Engineer: What surface does the binder cover? The target is a helix-turn-helix transcriptional regulator from Alcaligenaceae.

Target sequence: MTTQETTTTNSANHNSKGDLLLARYARNCIEQHYGKLQSLSDLAALLRTDPALLDCAVQKVCGKNVASLLAETRFLAAQRLLVQSSLTLNEISAAVGFEHTSEFAVAFHDYVGVNPWSFRQSPYHEIIHVIQGDMF

Starting binder, a 74-residue minibinder: MTEIKKLLEELKEAQKKGPEEQLKVHLKVIKFPASRWDEITDEEDREMTKLLKEQLKELEKDEKLRKEILKAMQ

Predicted starting complex, target first:
């Protein structure tokens, strides 16, 4: 009776059950496969759904599109690899799903605020834009 | 020669110098525009990583230089 339909001002749009389920499946797949997923189309194929419907559901539920959610997951993994391993940037880039290390480096810097070399070498990387990360 | 390769050569030259010169190159590395990364070989990456790590140990011994590094990372 008193459902989520009340006017709570965060109701720019209500999320359907279909949107919530699809966004949850998307997040789970991204968490499991971020190193292999390259695109919205890859995720949509894995989930057997339309890419536009998927991206719309993820945007509505998570506040960001699939590309952004995938990138965020990759950068958290990259930060762990930079700190906990001796892998090269080429190896880390490939492990987190980037085809080109320059694309990885640009995106990592945009996300974290420092380049991957500085992040790896600095004992102070935890006081910079480690926005979502546990160090481990 | 790539900009990353030039930066590696500067680090190698700074290795032969003192911590003030090494700091200058480390500040360049910290501020290196991500958009200028094009290609780095695994060998270049390993050399950069090794030199940065070794020099940072020495730079951290001087609190003034350590504070300059922290300031640049903000």
């Amino acid at each position: 009776m008193t459902t989520q339909e009340t006017t709570t001002t965060n109701s720019a749009n209500h999320n359907s059950k279909g949107d919530l389920l699809l966004a949850r499946y998307a997040r789970n797949c991204i968490e499991q496969h971020y190193g292999k997923l390259q695109s919205l189309s890859d995720l949509a194929a894995l989930l057997r759904t339309d890419p536009a419907l998927l991206d719309c559901a993820v945007q509505k539920v998570c506040g960001k599109n699939v590309a952004s959610l995938l990138a965020e997951t990759r950068f958290l993994a990259a930060q762990r690899l930079l700190v906990q391993s001796s892998l090269t940037l080429n190896e880390i880039s490939a492990a987190v799903g980037f085809e080109h290390t320059s694309e990885f480096a640009v995106a990592f810097h945009d996300y974290v605020g420092v380049n991957p070399w500085s992040f790896r070498q600095s004992p102070y990387h935890e006081i910079i834009h480690v926005i979502q990360g546990d160090m481990f | 020669m790539t900009e990353i390769k030039k930066l590696l050569e500067e680090l190698k030259e700074a290795q032969k110098k003192g911590p003030e010169e090494q700091l200058k190159v480390h500040l360049k590395v910290i501020k290196f525009p991500a958009s200028r990364w094009d290609e780095i070989t695994d060998e270049e990456d390993r050399e950069m990583t090794k030199l940065l790590k070794e020099q940072l140990k020495e730079l951290e011994k001087d609190e003034k230089l350590r504070k300059e590094i922290l300031k640049a990372m903000q």

Analyst: It covers a mostly helical patch. The target's W117 lies among nonpolar binder side chains, with L89 and A105 nearby, while its T88, N90 and E91 form a polar edge. The target's Q121 through Y124 meet binder helices 4 and 5. All structures here are computed, and so is every verdict on whether binding rises, falls or holds.

Engineer: The first step is F32Y with D45R. The binder's F32 grazes target N115, and its D45 hydrogen-bonds to target W117 and the L89 backbone. What happens?

Analyst: A large predicted loss, with no reliable placement of the binder. Arginine cannot accept hydrogen bonds as aspartate does, a plausible cause, though F32Y may contribute.

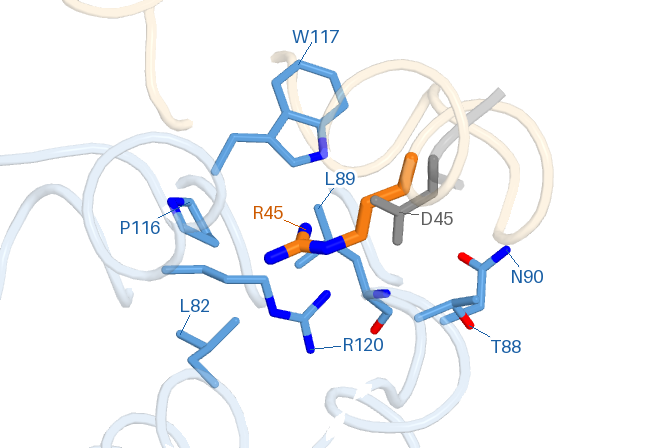
D45R laid onto the parent's pose near target T88, L89 and W117, with the old side chain gray, the new one orange and target residues blue. These views use one predicted model apiece and draw its polar contacts as dashes; the text counts only contacts that most of the models share.

Engineer: What about I4F and M48E? Both original residues rest against target W117.

Analyst: The pair underperforms badly in silico, and its position is uncertain. Extra bulk and a charge beside the tryptophan ring could each disturb the packing.

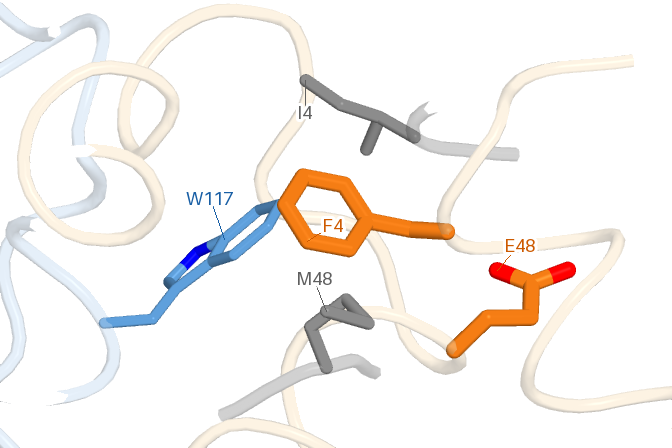
M48E and I4F laid onto the parent's pose beside target W117.

Engineer: Next are I30L and R46A. I30 brushes target N115 and S118, and R46 leans on target T88.

Analyst: That brings a predicted loss, without a dependable pose. Alanine may leave T88 uncovered, or leucine's different branching may fit poorly.

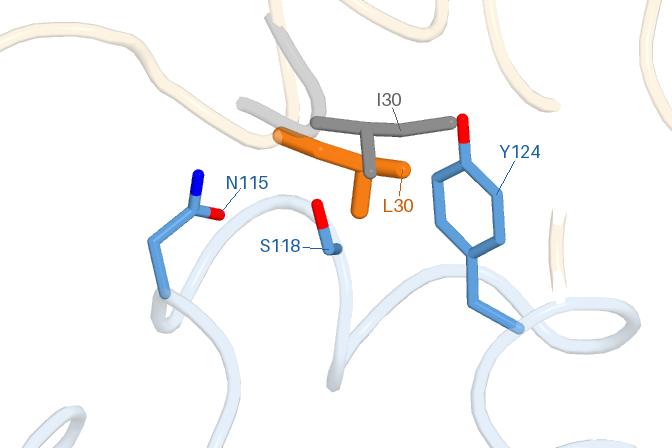
I30L with target N115, S118 and Y124.

Engineer: And I40W with L70V? I40 touches target W117 and bonds to N90 through its backbone, while L70 meets target Y124.

Analyst: The predicted loss is large, and no trustworthy arrangement emerges. Tryptophan may crowd the loop, and valine has less reach than leucine.

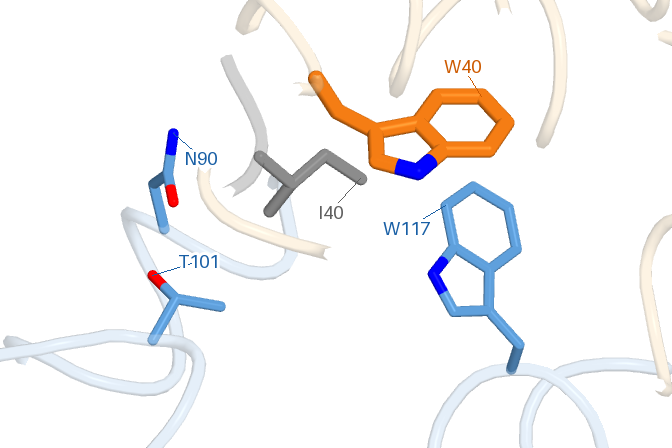
I40W with target N90, T101 and W117.

Engineer: Take A34M, L52R and L70I. A34 sits against target A105 and V106, L52 against Q121, and L70 against Y124.

Analyst: This variant outperforms the parent in silico and replaces it. M34 keeps alanine's partners and reaches target H109 and N115, perhaps filling unused space. R52 stays on Q121, while I70 only skims target I127, and binder R66 loses Y124. No single replacement can claim the gain.

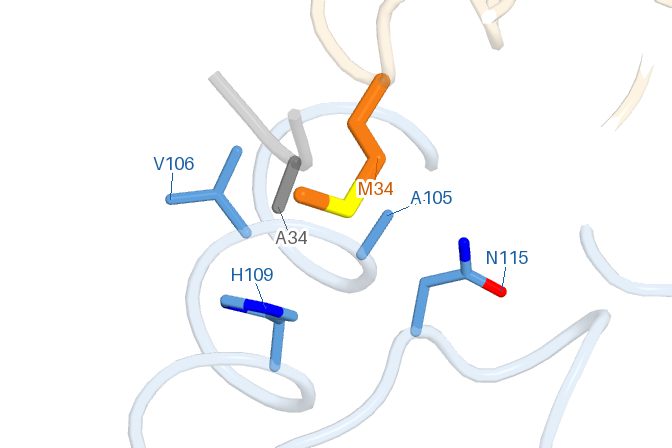
A34M with target A105, V106, H109 and N115.

Engineer: From there, R36K and L56M? R36 has no lasting target contact, and L56 lies against target Q121.

Analyst: A predicted gain, so both carry forward. K36 also stays clear of the target, M56 just grazes Q121 and P123, and binder I4 regains contact with target W117. These small differences do not clearly explain the result.

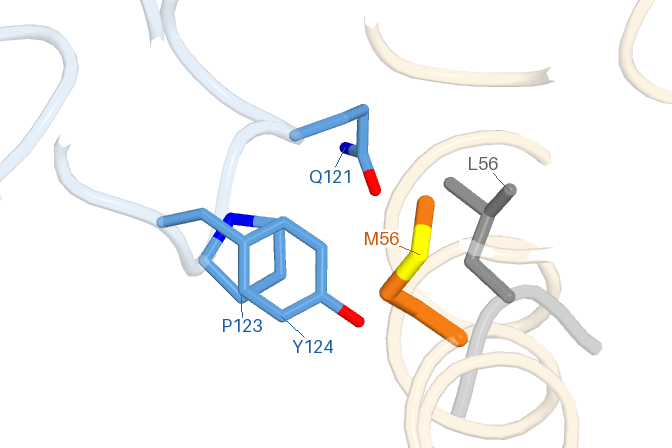
L56M with target Q121, P123 and Y124.

Engineer: Now H26Q, W37L and L59I. Only W37 steadily touches the target, spanning L89, T101, A105 and N115 through W117.

Analyst: The combination underperforms in silico. L37 retains only W117, and the binder's I4 contact and D45 hydrogen bond with that residue disappear. Reduced coverage may matter in this setting, but the other replacements could also affect the binder's fold.

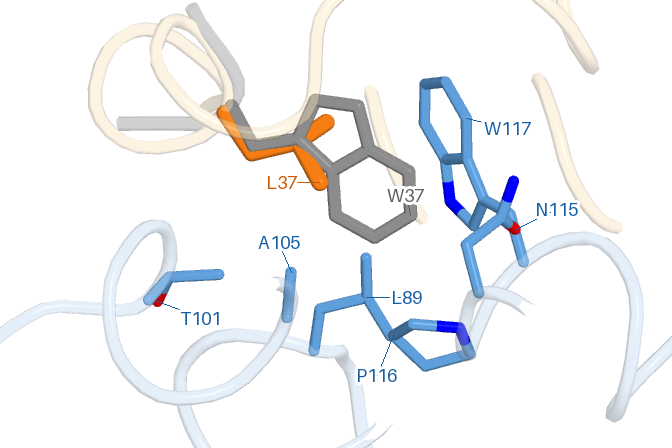
W37L with target L89, A105, N115 and W117.

Engineer: How do D38E, I70V and Q74Y fare? D38 hydrogen-bonds to target T101 and S102, I70 has no stable partner, and Q74 brushes target G113.

Analyst: They give a large predicted loss. E38 touches S102 without those bonds, while V70 and Y74 reach target P123 and V114. The longer acid may overshoot its partners, although binder contacts also change elsewhere.

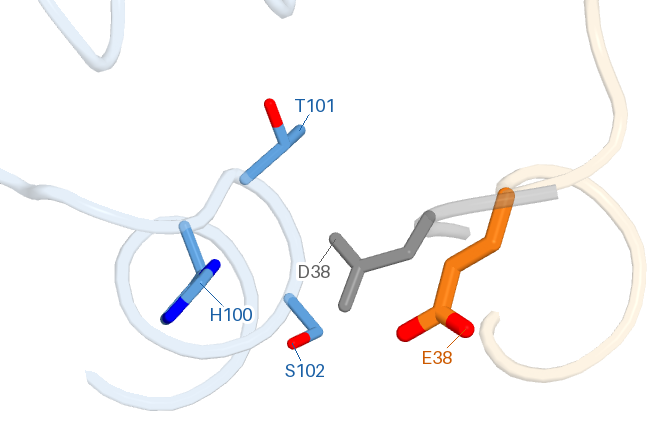
D38E with target H100, T101 and S102.

Engineer: Suppose W37L and L59I come without H26Q. W37 again starts with its broad contact around target W117, and L59 with nothing steady.

Analyst: The result is still a predicted loss, so the setback does not require H26Q. L37 touches target L89 and W117, and the binder shifts. Its V29 and I30 gain backbone bonds to target W117 and S118, but D38 and I40 lose bonds to T101 and N90. Either replacement could be responsible.

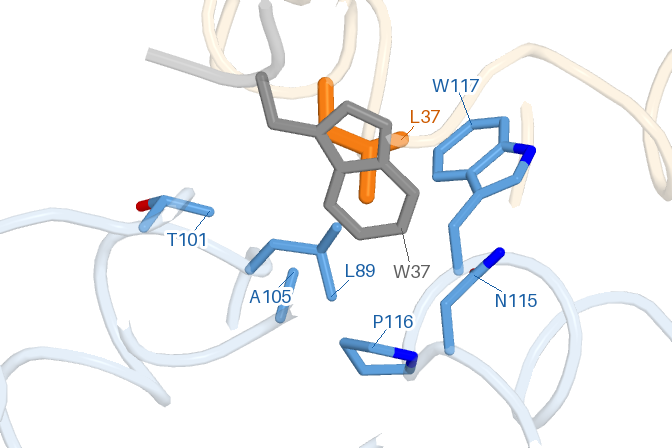
W37L with target L89, T101, P116 and W117.

Engineer: Consider S35Q, D45E and R46N. S35 skims target S102, D45 bonds to L89 and W117, and R46 forms a salt bridge with target E91.

Analyst: A steep predicted loss follows, with the pose unresolved. Glutamate keeps the charge but may misplace it, and neutral asparagine cannot make the salt bridge.

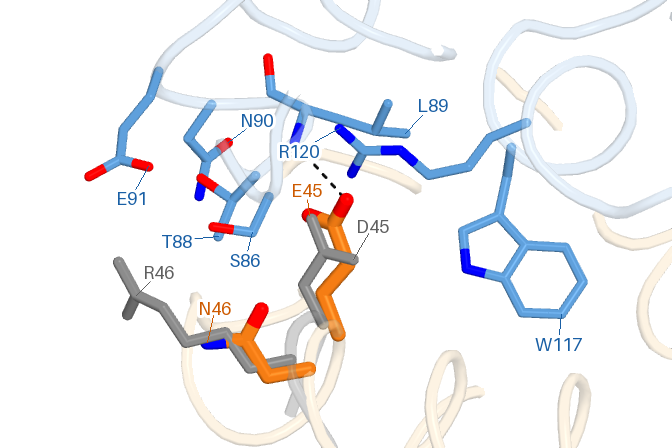
D45E and R46N with target T88, L89, E91 and W117.

Engineer: What of D45G, R46F and K53R? D45 and R46 hold that same polar edge, and K53 lightly meets target Q121.

Analyst: These underperform heavily in silico, again without a credible pose. Glycine removes the hydrogen-bonding side chain and can weaken a helix, while phenylalanine offers target E91 no charge. Both seem plausible causes.

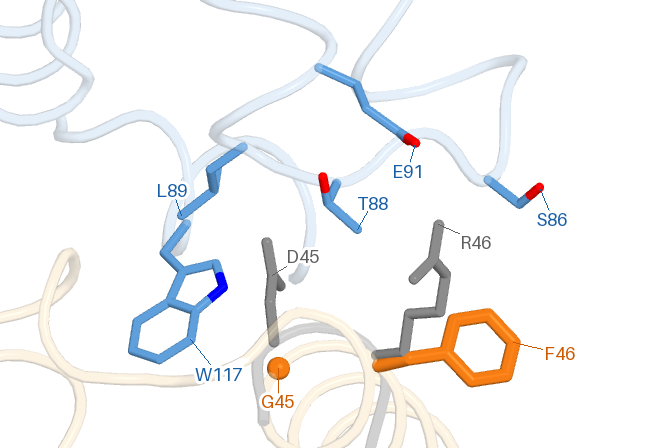
R46F and D45G laid onto the parent's pose near target T88, L89, E91 and W117.

Engineer: Then L23F and E60L? L23 makes no regular target contact, and E60 grazes target P123.

Analyst: Predicted binding is essentially unchanged, and the parent stays. F23 remains off the interface, and L60 settles against P123. Leucine suits proline's nonpolar ring, but the pair shows no net benefit.

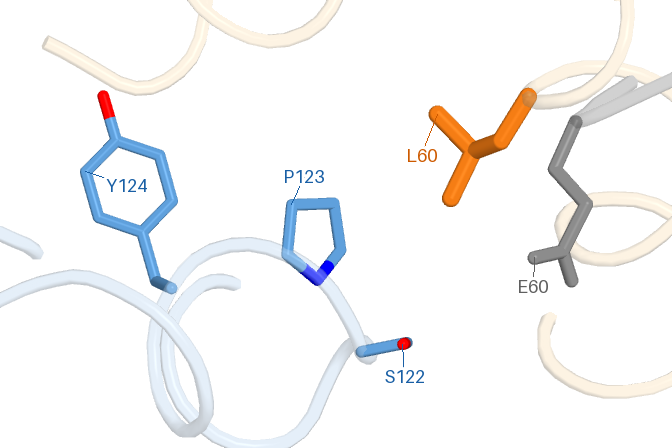
E60L with target S122, P123 and Y124.

Engineer: Next come V29F, D42G and I70M. V29 touches target W117, D42 hydrogen-bonds to target T88 and N90, and I70 has no steady partner.

Analyst: The predicted loss is large, and the binder's placement is unclear. Phenylalanine may crowd W117, and glycine cannot supply aspartate's side-chain bonds.

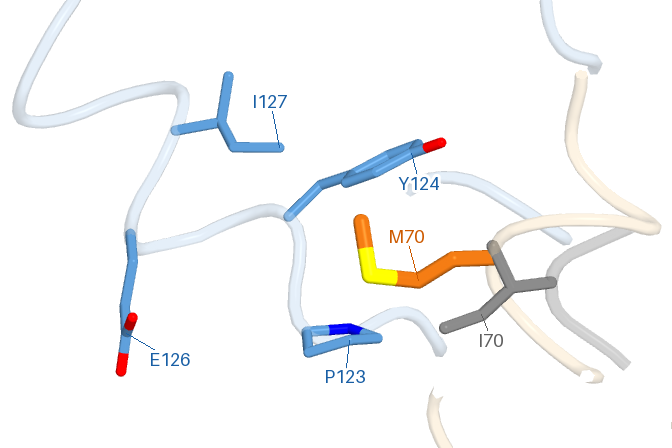
I70M with target P123, Y124, E126 and I127.

Engineer: And M34Y with E60K? M34 covers target A105, V106, H109 and N115, while E60 is just within reach of P123.

Analyst: That pair falls far below the parent in silico. Yet Y34 keeps those partners and adds a hydrogen bond to H109, and K60 rests on P123. The contacts do not explain the loss.

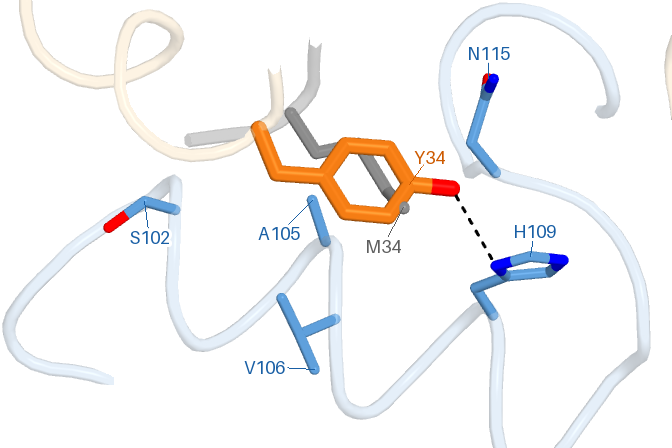
M34Y with target A105, V106, H109 and N115.

Engineer: What about W37R and D42T? W37 spans the patch between target L89 and W117, and D42 bonds to T88 and N90.

Analyst: They produce a large predicted loss and no convincing pose. Arginine brings charge into a largely nonpolar patch, and threonine may not reproduce aspartate's bonding geometry.

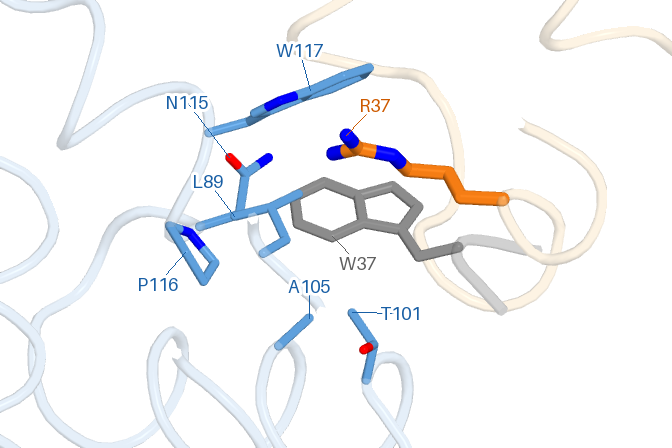
W37R laid onto the parent's pose near target L89, A105, P116 and W117.

Engineer: Take M34K, D42K and R52K. M34 lies on the target's A105 patch, R52 on Q121, and D42 bonds to T88 and N90 close to the like-charged E91.

Analyst: The variant underperforms sharply in silico, with no reliable arrangement. Lysine at 42 would remove the repulsion from E91, but also the hydrogen-bond acceptor. Lysine at 34 may be costly to bury.

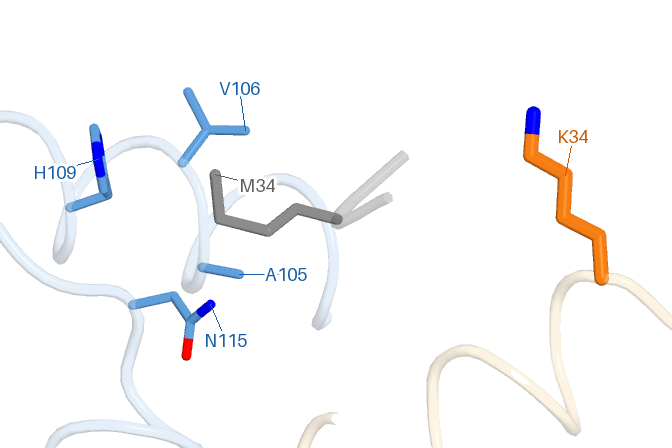
M34K laid onto the parent's pose near target A105, V106, H109 and N115.

Engineer: Now R46M, R66H and M73L. R46 and R66 form salt bridges with target E91 and E126, and M73 touches target S118 and Q121.

Analyst: Here the predicted loss is large. M46 keeps target T88, H66 meets P123, and L73 touches V114, S118 and Y124. Both salt bridges vanish, and nonpolar contact probably fails to compensate.

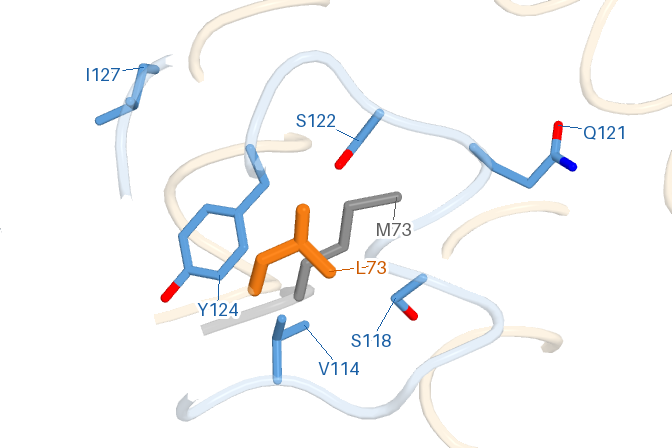
M73L with target V114, S118, Q121 and Y124.

Engineer: How about W37L together with E60L? W37 has its wide footprint around target W117, and E60 skims P123.

Analyst: This is a predicted gain, and it becomes the parent. L37 touches target L89, N115 and W117, and the binder shifts, with L60 against target E126 and I127. Binder V29 and I30 gain backbone bonds to W117 and S118, while D38 loses its bonds to target T101 and S102.

Those new bonds also appear when W37L accompanies L59I, so they cannot be the whole explanation. Perhaps the smaller residue permits a shift that pays off when leucine replaces an acid near E126. Neither replacement is tested alone.

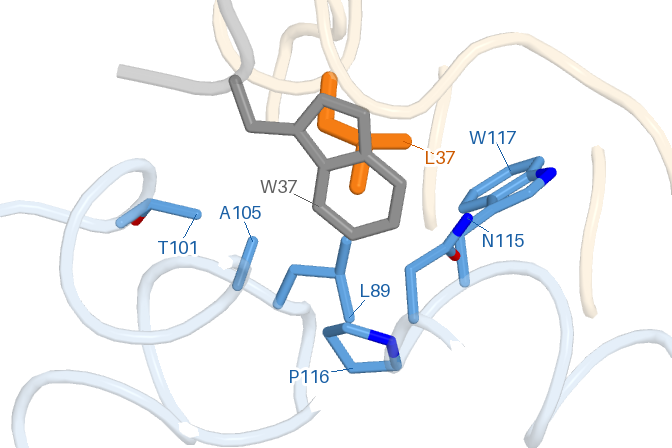
W37L with target L89, A105, N115 and W117.

Engineer: And I30V, I40M and M56Y? I30 now touches target S118, Q121 and S122, I40 touches W117, and M56 touches P123.

Analyst: They underperform by a wide margin in silico. V30 loses Q121, although M40 adds target L89 and Y56 bonds to the Q121 backbone. Binder I4 and D45 no longer press against W117, so looser packing there may outweigh the additions.

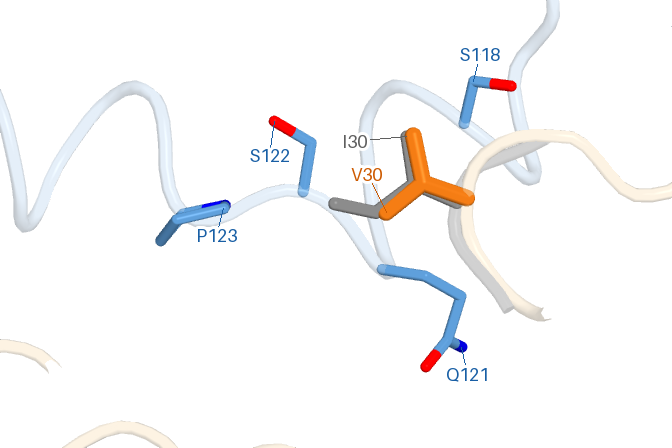
I30V with target S118, Q121, S122 and P123.

Engineer: Which design comes out best overall?

Analyst: The one carrying A34M, R36K, W37L, L52R, L56M, E60L and L70I. It far outperforms the start in silico, and its interface is modelled with confidence.

Final binder: MTEIKKLLEELKEAQKKGPEEQLKVHLKVIKFPMSKLDEITDEEDREMTKLRKEQMKELLKDEKLRKEIIKAMQ

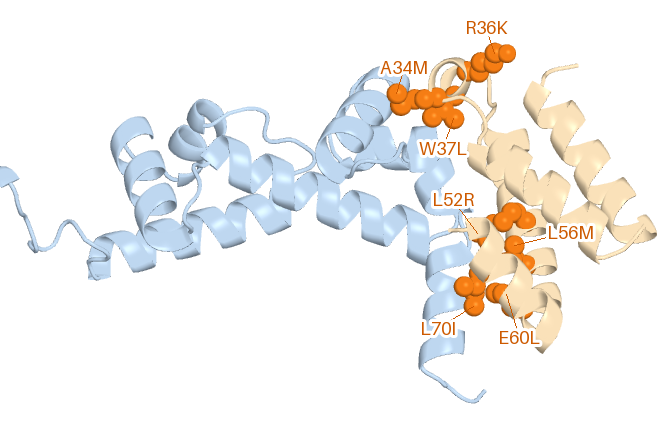
The whole final complex, with the target pale blue, the binder pale orange and side chains that differ from the start as orange spheres.

Engineer: So what does this target want from a binder?

Analyst: The predictions favor nonpolar side chains around target W117, supplied by binder I4, V29, F32, L37, I40 and M48. Backbone bonds from V29 and I30 adjoin that cluster, and flexible M34 covers target A105 and H109. Leucine at 37 is favored only alongside leucine at 60, which meets target E126 and I127.

At the polar edge, the predictions favor short acids at binder 42 and 45, bonding to target T88, N90 and the L89 backbone, with D45 also pairing with R120. Arginines at binder 46 and 52 complement target E91 and E126, and R52 also bonds to Q121.

They disfavor variants that alter those acids or R46, add charge to the nonpolar patches, or put larger rings at binder 4, 29, 34 or 40. Because replacements come in groups, these preferences are inferences, and an added contact alone does not mean a predicted gain.